# Contacts between a helical minibinder and inorganic diphosphatase

An arginine on a loop of the target, inorganic diphosphatase, is the most distinctive residue of this site. A 91-residue minibinder surrounds it with aspartates from its second helix and lays a leucine against it. All structures and binding effects described here are computed predictions, not measurements.

Target sequence: MIKNTKEYLNKIVHIEMDRPLGSFHPRYGFRYEINYGFVPNTVSGDGEEIDAYVMGVNEPLEEFDGKCVAIICRSEEDDDKLVVIPEELGDISDEEIIKATYFQEKRYHITINR

Starting binder sequence: QNLSRAERYEQQARRYEAQSARIRQQQVRALEAAGGSPAAQRAARASKKRRSDRVDDKMLPVIRRYERLQARGQAGVSEVIRRYELRLLSQ

In silico complex, binder last:
Amino acid sequence: MIKNTKEYLNKIVHIEMDRPLGSFHPRYGFRYEINYGFVPNTVSGDGEEIDAYVMGVNEPLEEFDGKCVAIICRSEEDDDKLVVIPEELGDISDEEIIKATYFQEKRYHITINR
Amino acid sequence: QNLSRAERYEQQARRYEAQSARIRQQQVRALEAAGGSPAAQRAARASKKRRSDRVDDKMLPVIRRYERLQARGQAGVSEVIRRYELRLLSQ
């Protein structure tokens, strides 16, 4: 079942991490400086679980419940990613999102939807 | 032999990309068939991971060979190579 990612905005979302902060990419070997995971039991337009970045947490996570404050959309692909933060943090700026995700998003034309 | 090295690598890349795309399409259907069953979903995800990893492991050396040609000025941008590598990086 494919879900519209914008439905997650301003809601608490459960994320499971397959790339905790400090883990290494299995093929390219770079270290993740961010917690990265997915929304369980979802299917995006590319057949994968919907991916999520967890920001505002400076420790490795196995799972997280937080507020979805933004959606990163790529103009070239149907591969939206959620931006999730601790609810008590309130919000996070576009500049912080761009900086934290640059390592994966630098070659795409992205839109940050709120 | 009749194709340049860059053209041969692109042809290989298109074949692996097609295999990867088919696995992803099959996964959408497998997850729909699993419904809400956690066990069936875990099994479908594990099977897809094994099949995808096998294809990705074969594609990675093709990407690296093509990039070496690019670095030497012997090949231009390949959209299939670029697109596939970006997917691998995002995993």

That arginine, target R27, lies beside Y28, and another target loop carries the acidic D46, E48 and E49. Each design is made from and compared with the best binder so far, called the template.

## Helix 3 and the target's polar residues

The first design carries R83→D in binder helix 3, where the arginine only grazes target E77. Should this edit be adopted, the target is predicted to be held more weakly. The variant has no reliable placement on the target. An acid near E77 may be repelled, though so marginal a contact is thin evidence.

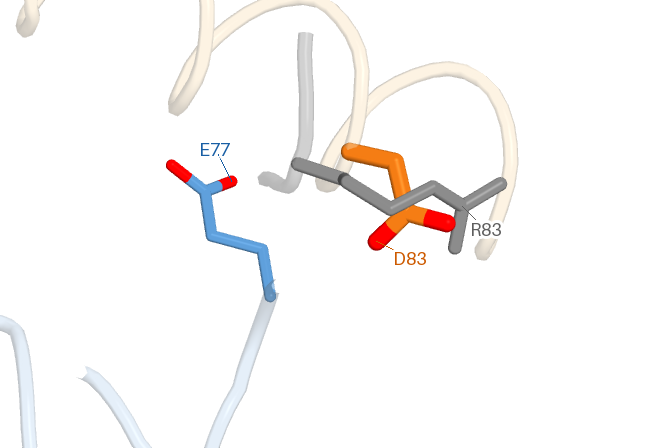
Binder edit R83→D near target E77, with the old side chain in gray, the new one in orange and target residues in blue. Each close-up shows one of several predicted models, with close polar atoms joined by dashes; some don't hold up in repeat predictions, and the text doesn't count them.

S90→A alters a binder serine that hydrogen-bonds to target R74 and Q104 and makes a backbone hydrogen bond with target Y36. Set against the template, the variant shows inferior computed binding. Its bound position is uncertain, plausibly because alanine lacks the hydroxyl that engages these polar side chains.

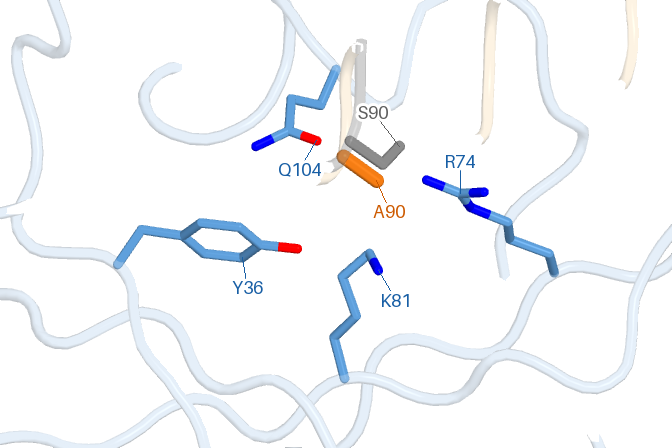
S90→A laid onto the template's pose, with target Y36, R74, K81 and Q104.

## Helices 1 and 2 against the target loops

L31→R + D56→Y replaces a helix 1 leucine resting on target V43 and a helix 2 aspartate salt-bridged to target R27. With these edits, the binder is expected to grip more loosely. No dependable complex emerges, so the contacts cannot explain the loss or assign it to either edit.

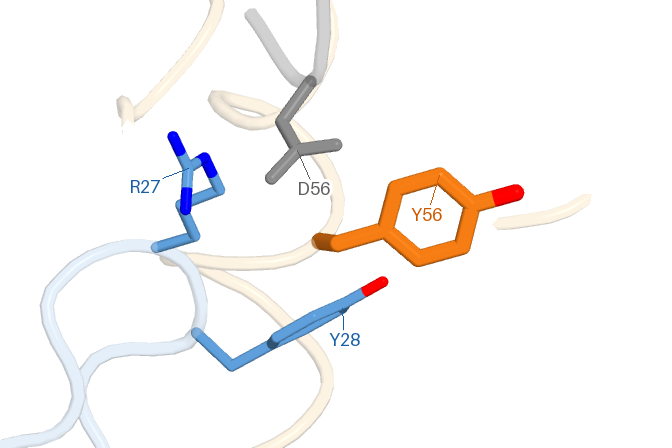
D56→Y laid onto the template's pose, with target R27 and Y28.

E32→D shortens a helix 1 glutamate that brushes target M1. If it is adopted, the modelled hold on the target weakens. The binder cannot be placed with confidence, and the faint original contact does not explain why.

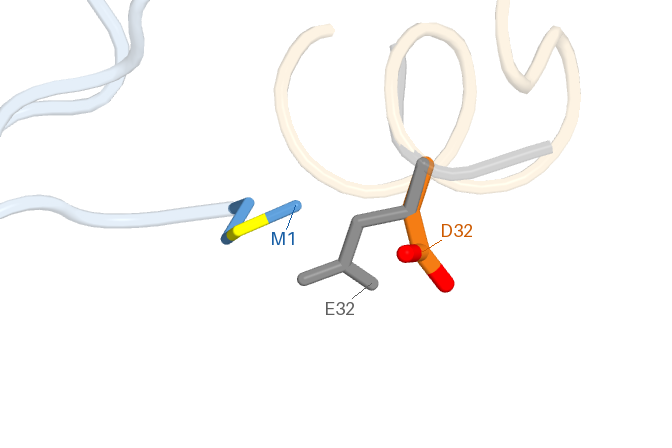
E32→D laid onto the template's pose, with target M1.

## The target's tyrosines and charged loops

R24→Y + L86→M + L88→W changes binder residues that lie, respectively, against target E48, against R107 and Y108, and against Y28. Binder L88 also makes a backbone hydrogen bond with target H25. Compared with the template, predicted binding is inferior. The geometry is unresolved. Crowding by tryptophan or loss of positive charge near E48 could contribute.

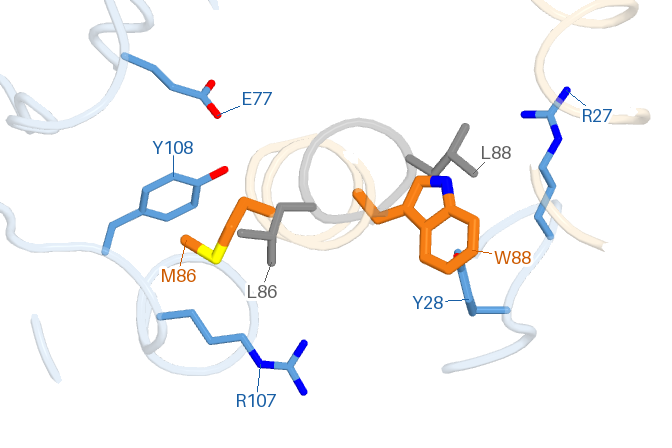
L88→W and L86→M laid onto the template's pose, with target R27, Y28, R107 and Y108.

In K48→M + D53→S + E85→Q, the original binder lysine pairs with target E48, the aspartate pairs with target R27, and the glutamate hydrogen-bonds to target Y28. For this combination, the prediction is looser binding. No clear bound arrangement results. Neutral side chains cannot keep the salt bridges, which is a plausible cause.

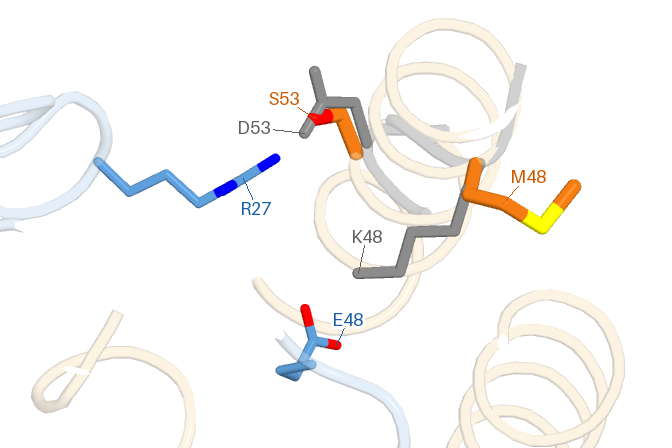
D53→S and K48→M laid onto the template's pose, with target R27 and E48.

E85→R + Q91→E alters the same glutamate and the binder's terminal glutamine, which hydrogen-bonds to target R27 and has backbone hydrogen bonds with target R19 and Y32. Should both be adopted, a weaker hold is expected. The model settles on no trustworthy placement. One possibility is that added negative charge at the terminus suits the nearby target acids poorly.

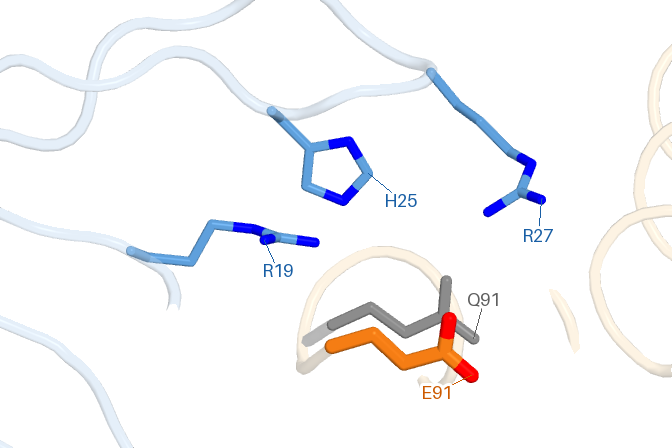
Q91→E laid onto the template's pose, with target R19, H25 and R27.

R24→A + R45→I replaces one binder arginine that leans on target E48 and another that forms a salt bridge with target E49. Next to the template, still the starting binder, the variant is inferior in computed binding. Its position on the target is uncertain, perhaps because both edits withdraw positive charge from the acidic loop.

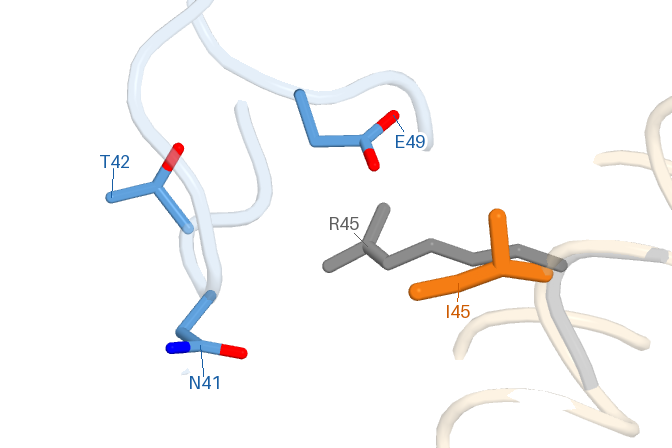
R45→I laid onto the template's pose, with target N41, T42 and E49.

## Around the acidic loop

A40→R + D56→Y + Q91→R changes a helix 2 alanine with no lasting target contact, the aspartate paired with target R27, and the terminal glutamine bonded to target R19, R27 and Y32. With these edits, the binder is predicted to bind more tightly, and it becomes the template.

Binder R91 keeps the backbone bond with target R19 and forms salt bridges with target E48 and D51. Binder Y56 lies against target R27 and hydrogen-bonds to E48, while binder R40 finds no steady partner. Binder L86 gains a backbone bond with target Y108, although hydrogen bonds to target Y28 and Y36 are lost. Better charge matching at the terminus is a likely contributor, but no edit is tested alone.

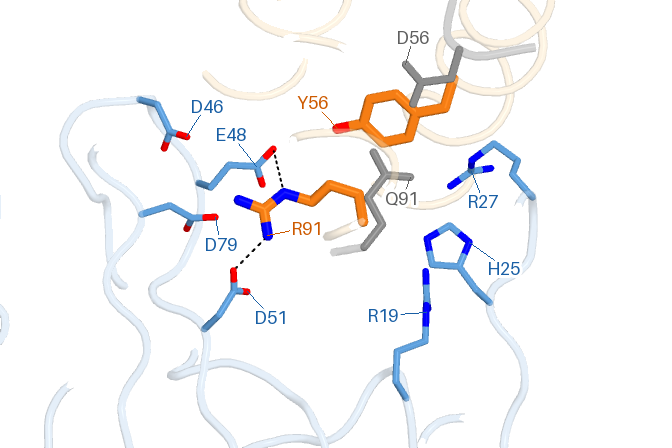
Q91→R and D56→Y, with target R19, R27, E48 and D51.

Q27→F + L31→R edits helix 1, where the glutamine has no persistent contact and the leucine now rests on target N41. Set against the template, the variant is far superior in predicted binding, and both edits carry forward.

Binder F27 and R31 both press against target E49, and R31 hydrogen-bonds to the backbone of target T42 and G47. Binder V28 also settles onto G47, while binder Y56 loses its bond to target E48. The ring probably supplies a broad packing surface while arginine donates hydrogen bonds to the loop's carbonyls. L31→R and D56→Y fared worse as a pair on the starting binder, so their value appears to depend on the accompanying edits.

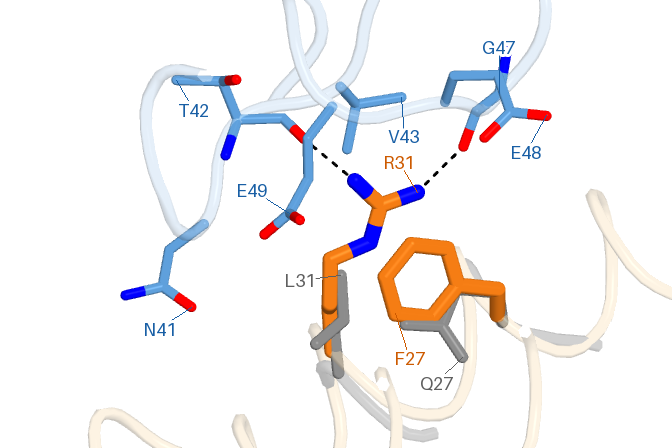
L31→R and Q27→F, with the old binder laid onto the new pose beside target N41, T42, G47 and E49.

## The rim and the R27 loop

P38→K changes a helix 2 proline that makes no regular contact with the target. For this edit, computed binding is about the same, and the template is kept. The lysine finds no partner either, which probably explains the indifference.

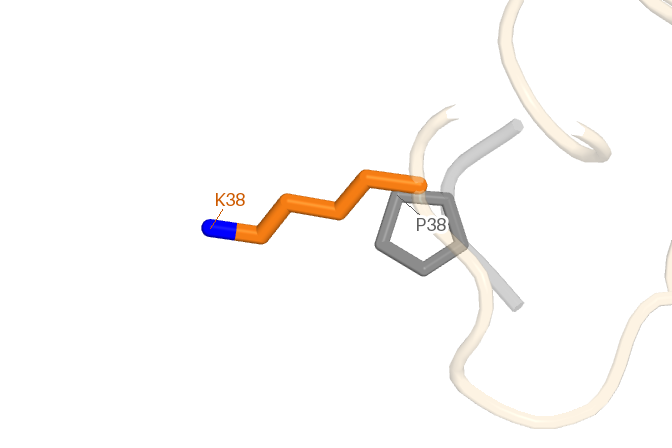
P38→K, with no target residue near enough to draw.

R24→L + E32→L + L60→R replaces an arginine that touches target E48 and bonds to the backbone of D46, a glutamate now resting on target M1, and a leucine against target R27 and Y28. Should these be adopted, the target is predicted to be held far more weakly. No credible complex forms. Leucine cannot make the arginine's hydrogen bond, and binder R60 would bring like charge toward target R27, so either could matter.

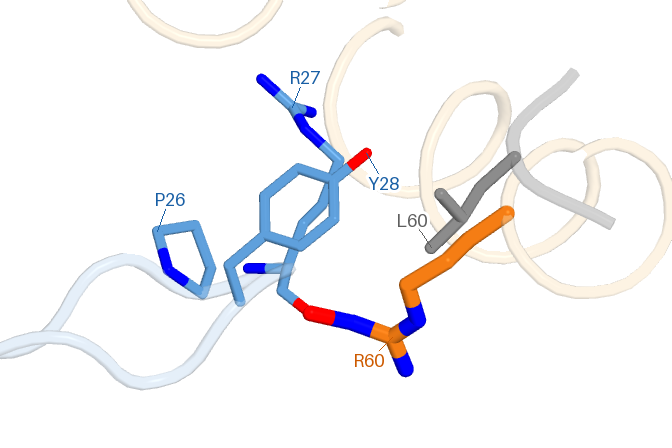
L60→R, with target P26, R27 and Y28.

E32→Q alone swaps the glutamate on target M1 for its neutral amide. The variant's modelled binding is essentially indistinguishable from the template's, and the edit is not retained. Glutamine has no steady contact with M1, suggesting that both the contact and the charge are dispensable.

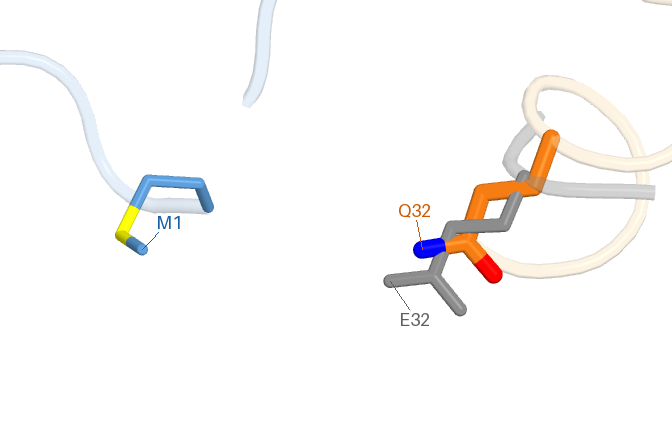
E32→Q, with target M1.

## Helix 1 beside target E48 and E49

F27→Y adds a hydroxyl to the binder ring lying on target E49. With this edit, looser binding is predicted. The tyrosine hydrogen-bonds to E49, and binder R31 gains a salt bridge there but loses its bond to the backbone of target T42. Binder R87 also loses its salt bridge with target D46. The hydroxyl may rearrange the polar network at a cost that the new bonds do not repay.

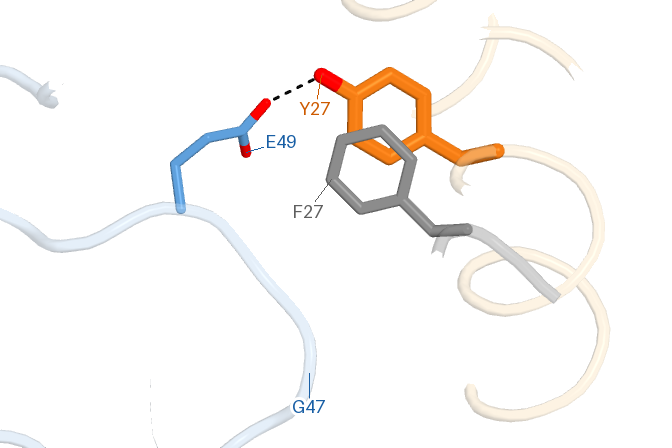
F27→Y, with target G47 and E49.

S20→D replaces a helix 1 serine that has no stable target contact. Should it be adopted, the target is expected to be held more tightly, so this design becomes the template. Binder D20 sits near the like charge of target E48, which does not explain the gain. The benefit may be indirect: binder R31 adds packing with target N41 and a bond to the E48 backbone, and binder R87 gains a salt bridge with E48. Binder R91, however, gives up links to target R27 and D46.

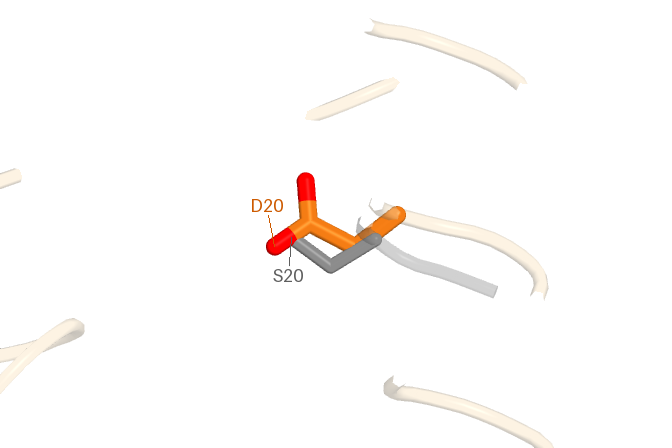
S20→D, with no target residue near enough to draw.

## Helices 2 and 3 around target R27 and Y28

L60→I + E85→I changes the leucine against target R27 and Y28 and a glutamate that now only skims Y28. Compared with the template, predicted binding is about equal, and neither edit is kept. Each isoleucine reproduces the old contacts, suggesting that binder position 60 accepts a similar aliphatic group and position 85 contributes little here.

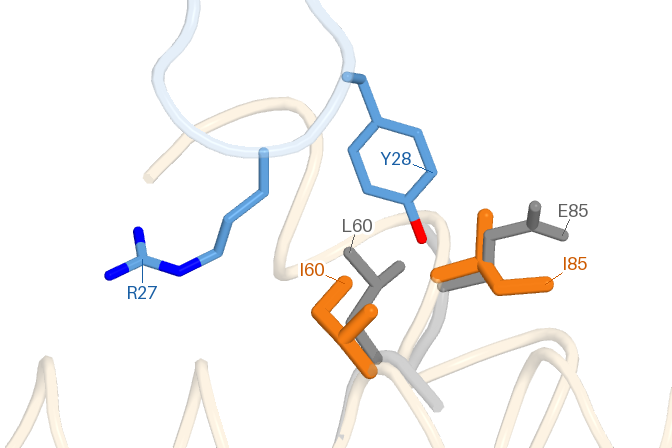
L60→I and E85→I, with target R27 and Y28.

Y56→R replaces the binder tyrosine lying on target R27. For this edit, the computed result is looser binding. The new arginine still touches R27, now bringing like charges together. It also pairs with target E48, while binder R87 loses that partner. Repulsion and competition for E48 probably outweigh the new salt bridges.

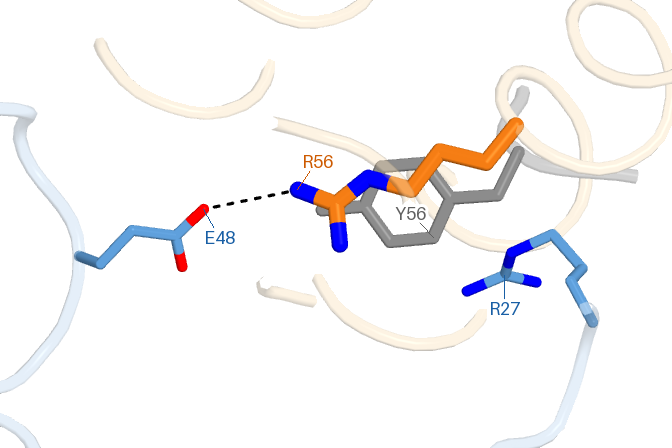
Y56→R, with target R27 and E48.

R64→M + L86→F + R87→Y changes a helix 2 arginine without a steady partner, the leucine against target R107 and Y108, and an arginine salt-bridged to target D46 and E48. Should all be adopted, a far weaker hold is predicted. The binder has no reliable placement. Lost charge pairing and a bulkier side chain at position 86 are plausible causes that this design cannot separate.

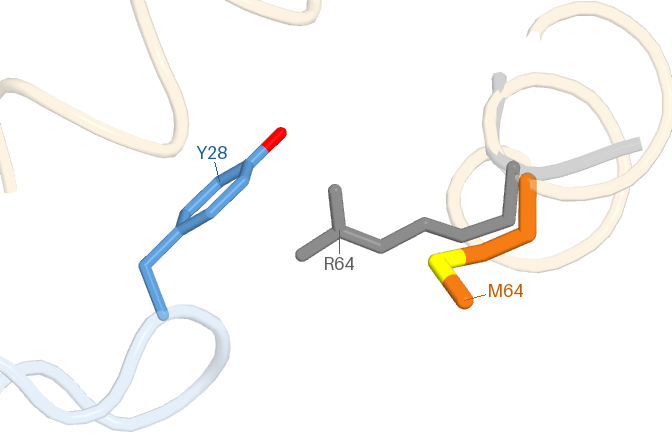
R64→M laid onto the template's pose, with target Y28.

## The whole interface

The best design overall carries S20→D + Q27→F + L31→R + A40→R + D56→Y + Q91→R. It is predicted to bind far better than the starting binder, and its interface is modelled with confidence.

Final binder sequence: QNLSRAERYEQQARRYEAQDARIRQQFVRAREAAGGSPARQRAARASKKRRSDRVYDKMLPVIRRYERLQARGQAGVSEVIRRYELRLLSR

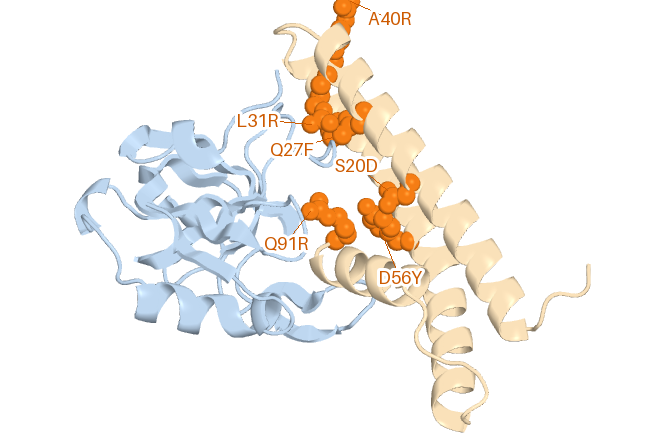
The final complex, with the target in pale blue, the binder in pale orange and side chains that differ from the start as orange spheres.

The predictions favor a binder that meets the target's acidic loop with positive, hydrogen-bonding side chains: arginines at binder positions 24, 31, 45, 87 and 91, and lysine at 48. Against target E49, they prefer phenylalanine to tyrosine at binder position 27. Aspartate at binder position 20 is a favored exception to simple charge matching.

Around target R27 and Y28, the favored binder has aspartates at 53 and 57, tyrosine rather than arginine at 56, and leucine or isoleucine at 60. Its third helix keeps leucines at 86, 88 and 89 against the target's tyrosines, and a serine at 90 for target R74. Many of these preferences rest on modelled contacts or combined edits, so they are less certain than those tested singly.

Binder positions 38 and 85 appear tolerant, and 32 accepts glutamine. The predictions argue against aspartate at binder positions 32 or 83, removing the hydroxyl at 90, placing positive charge beside target R27, and stripping away the basic residues that face the acidic loop.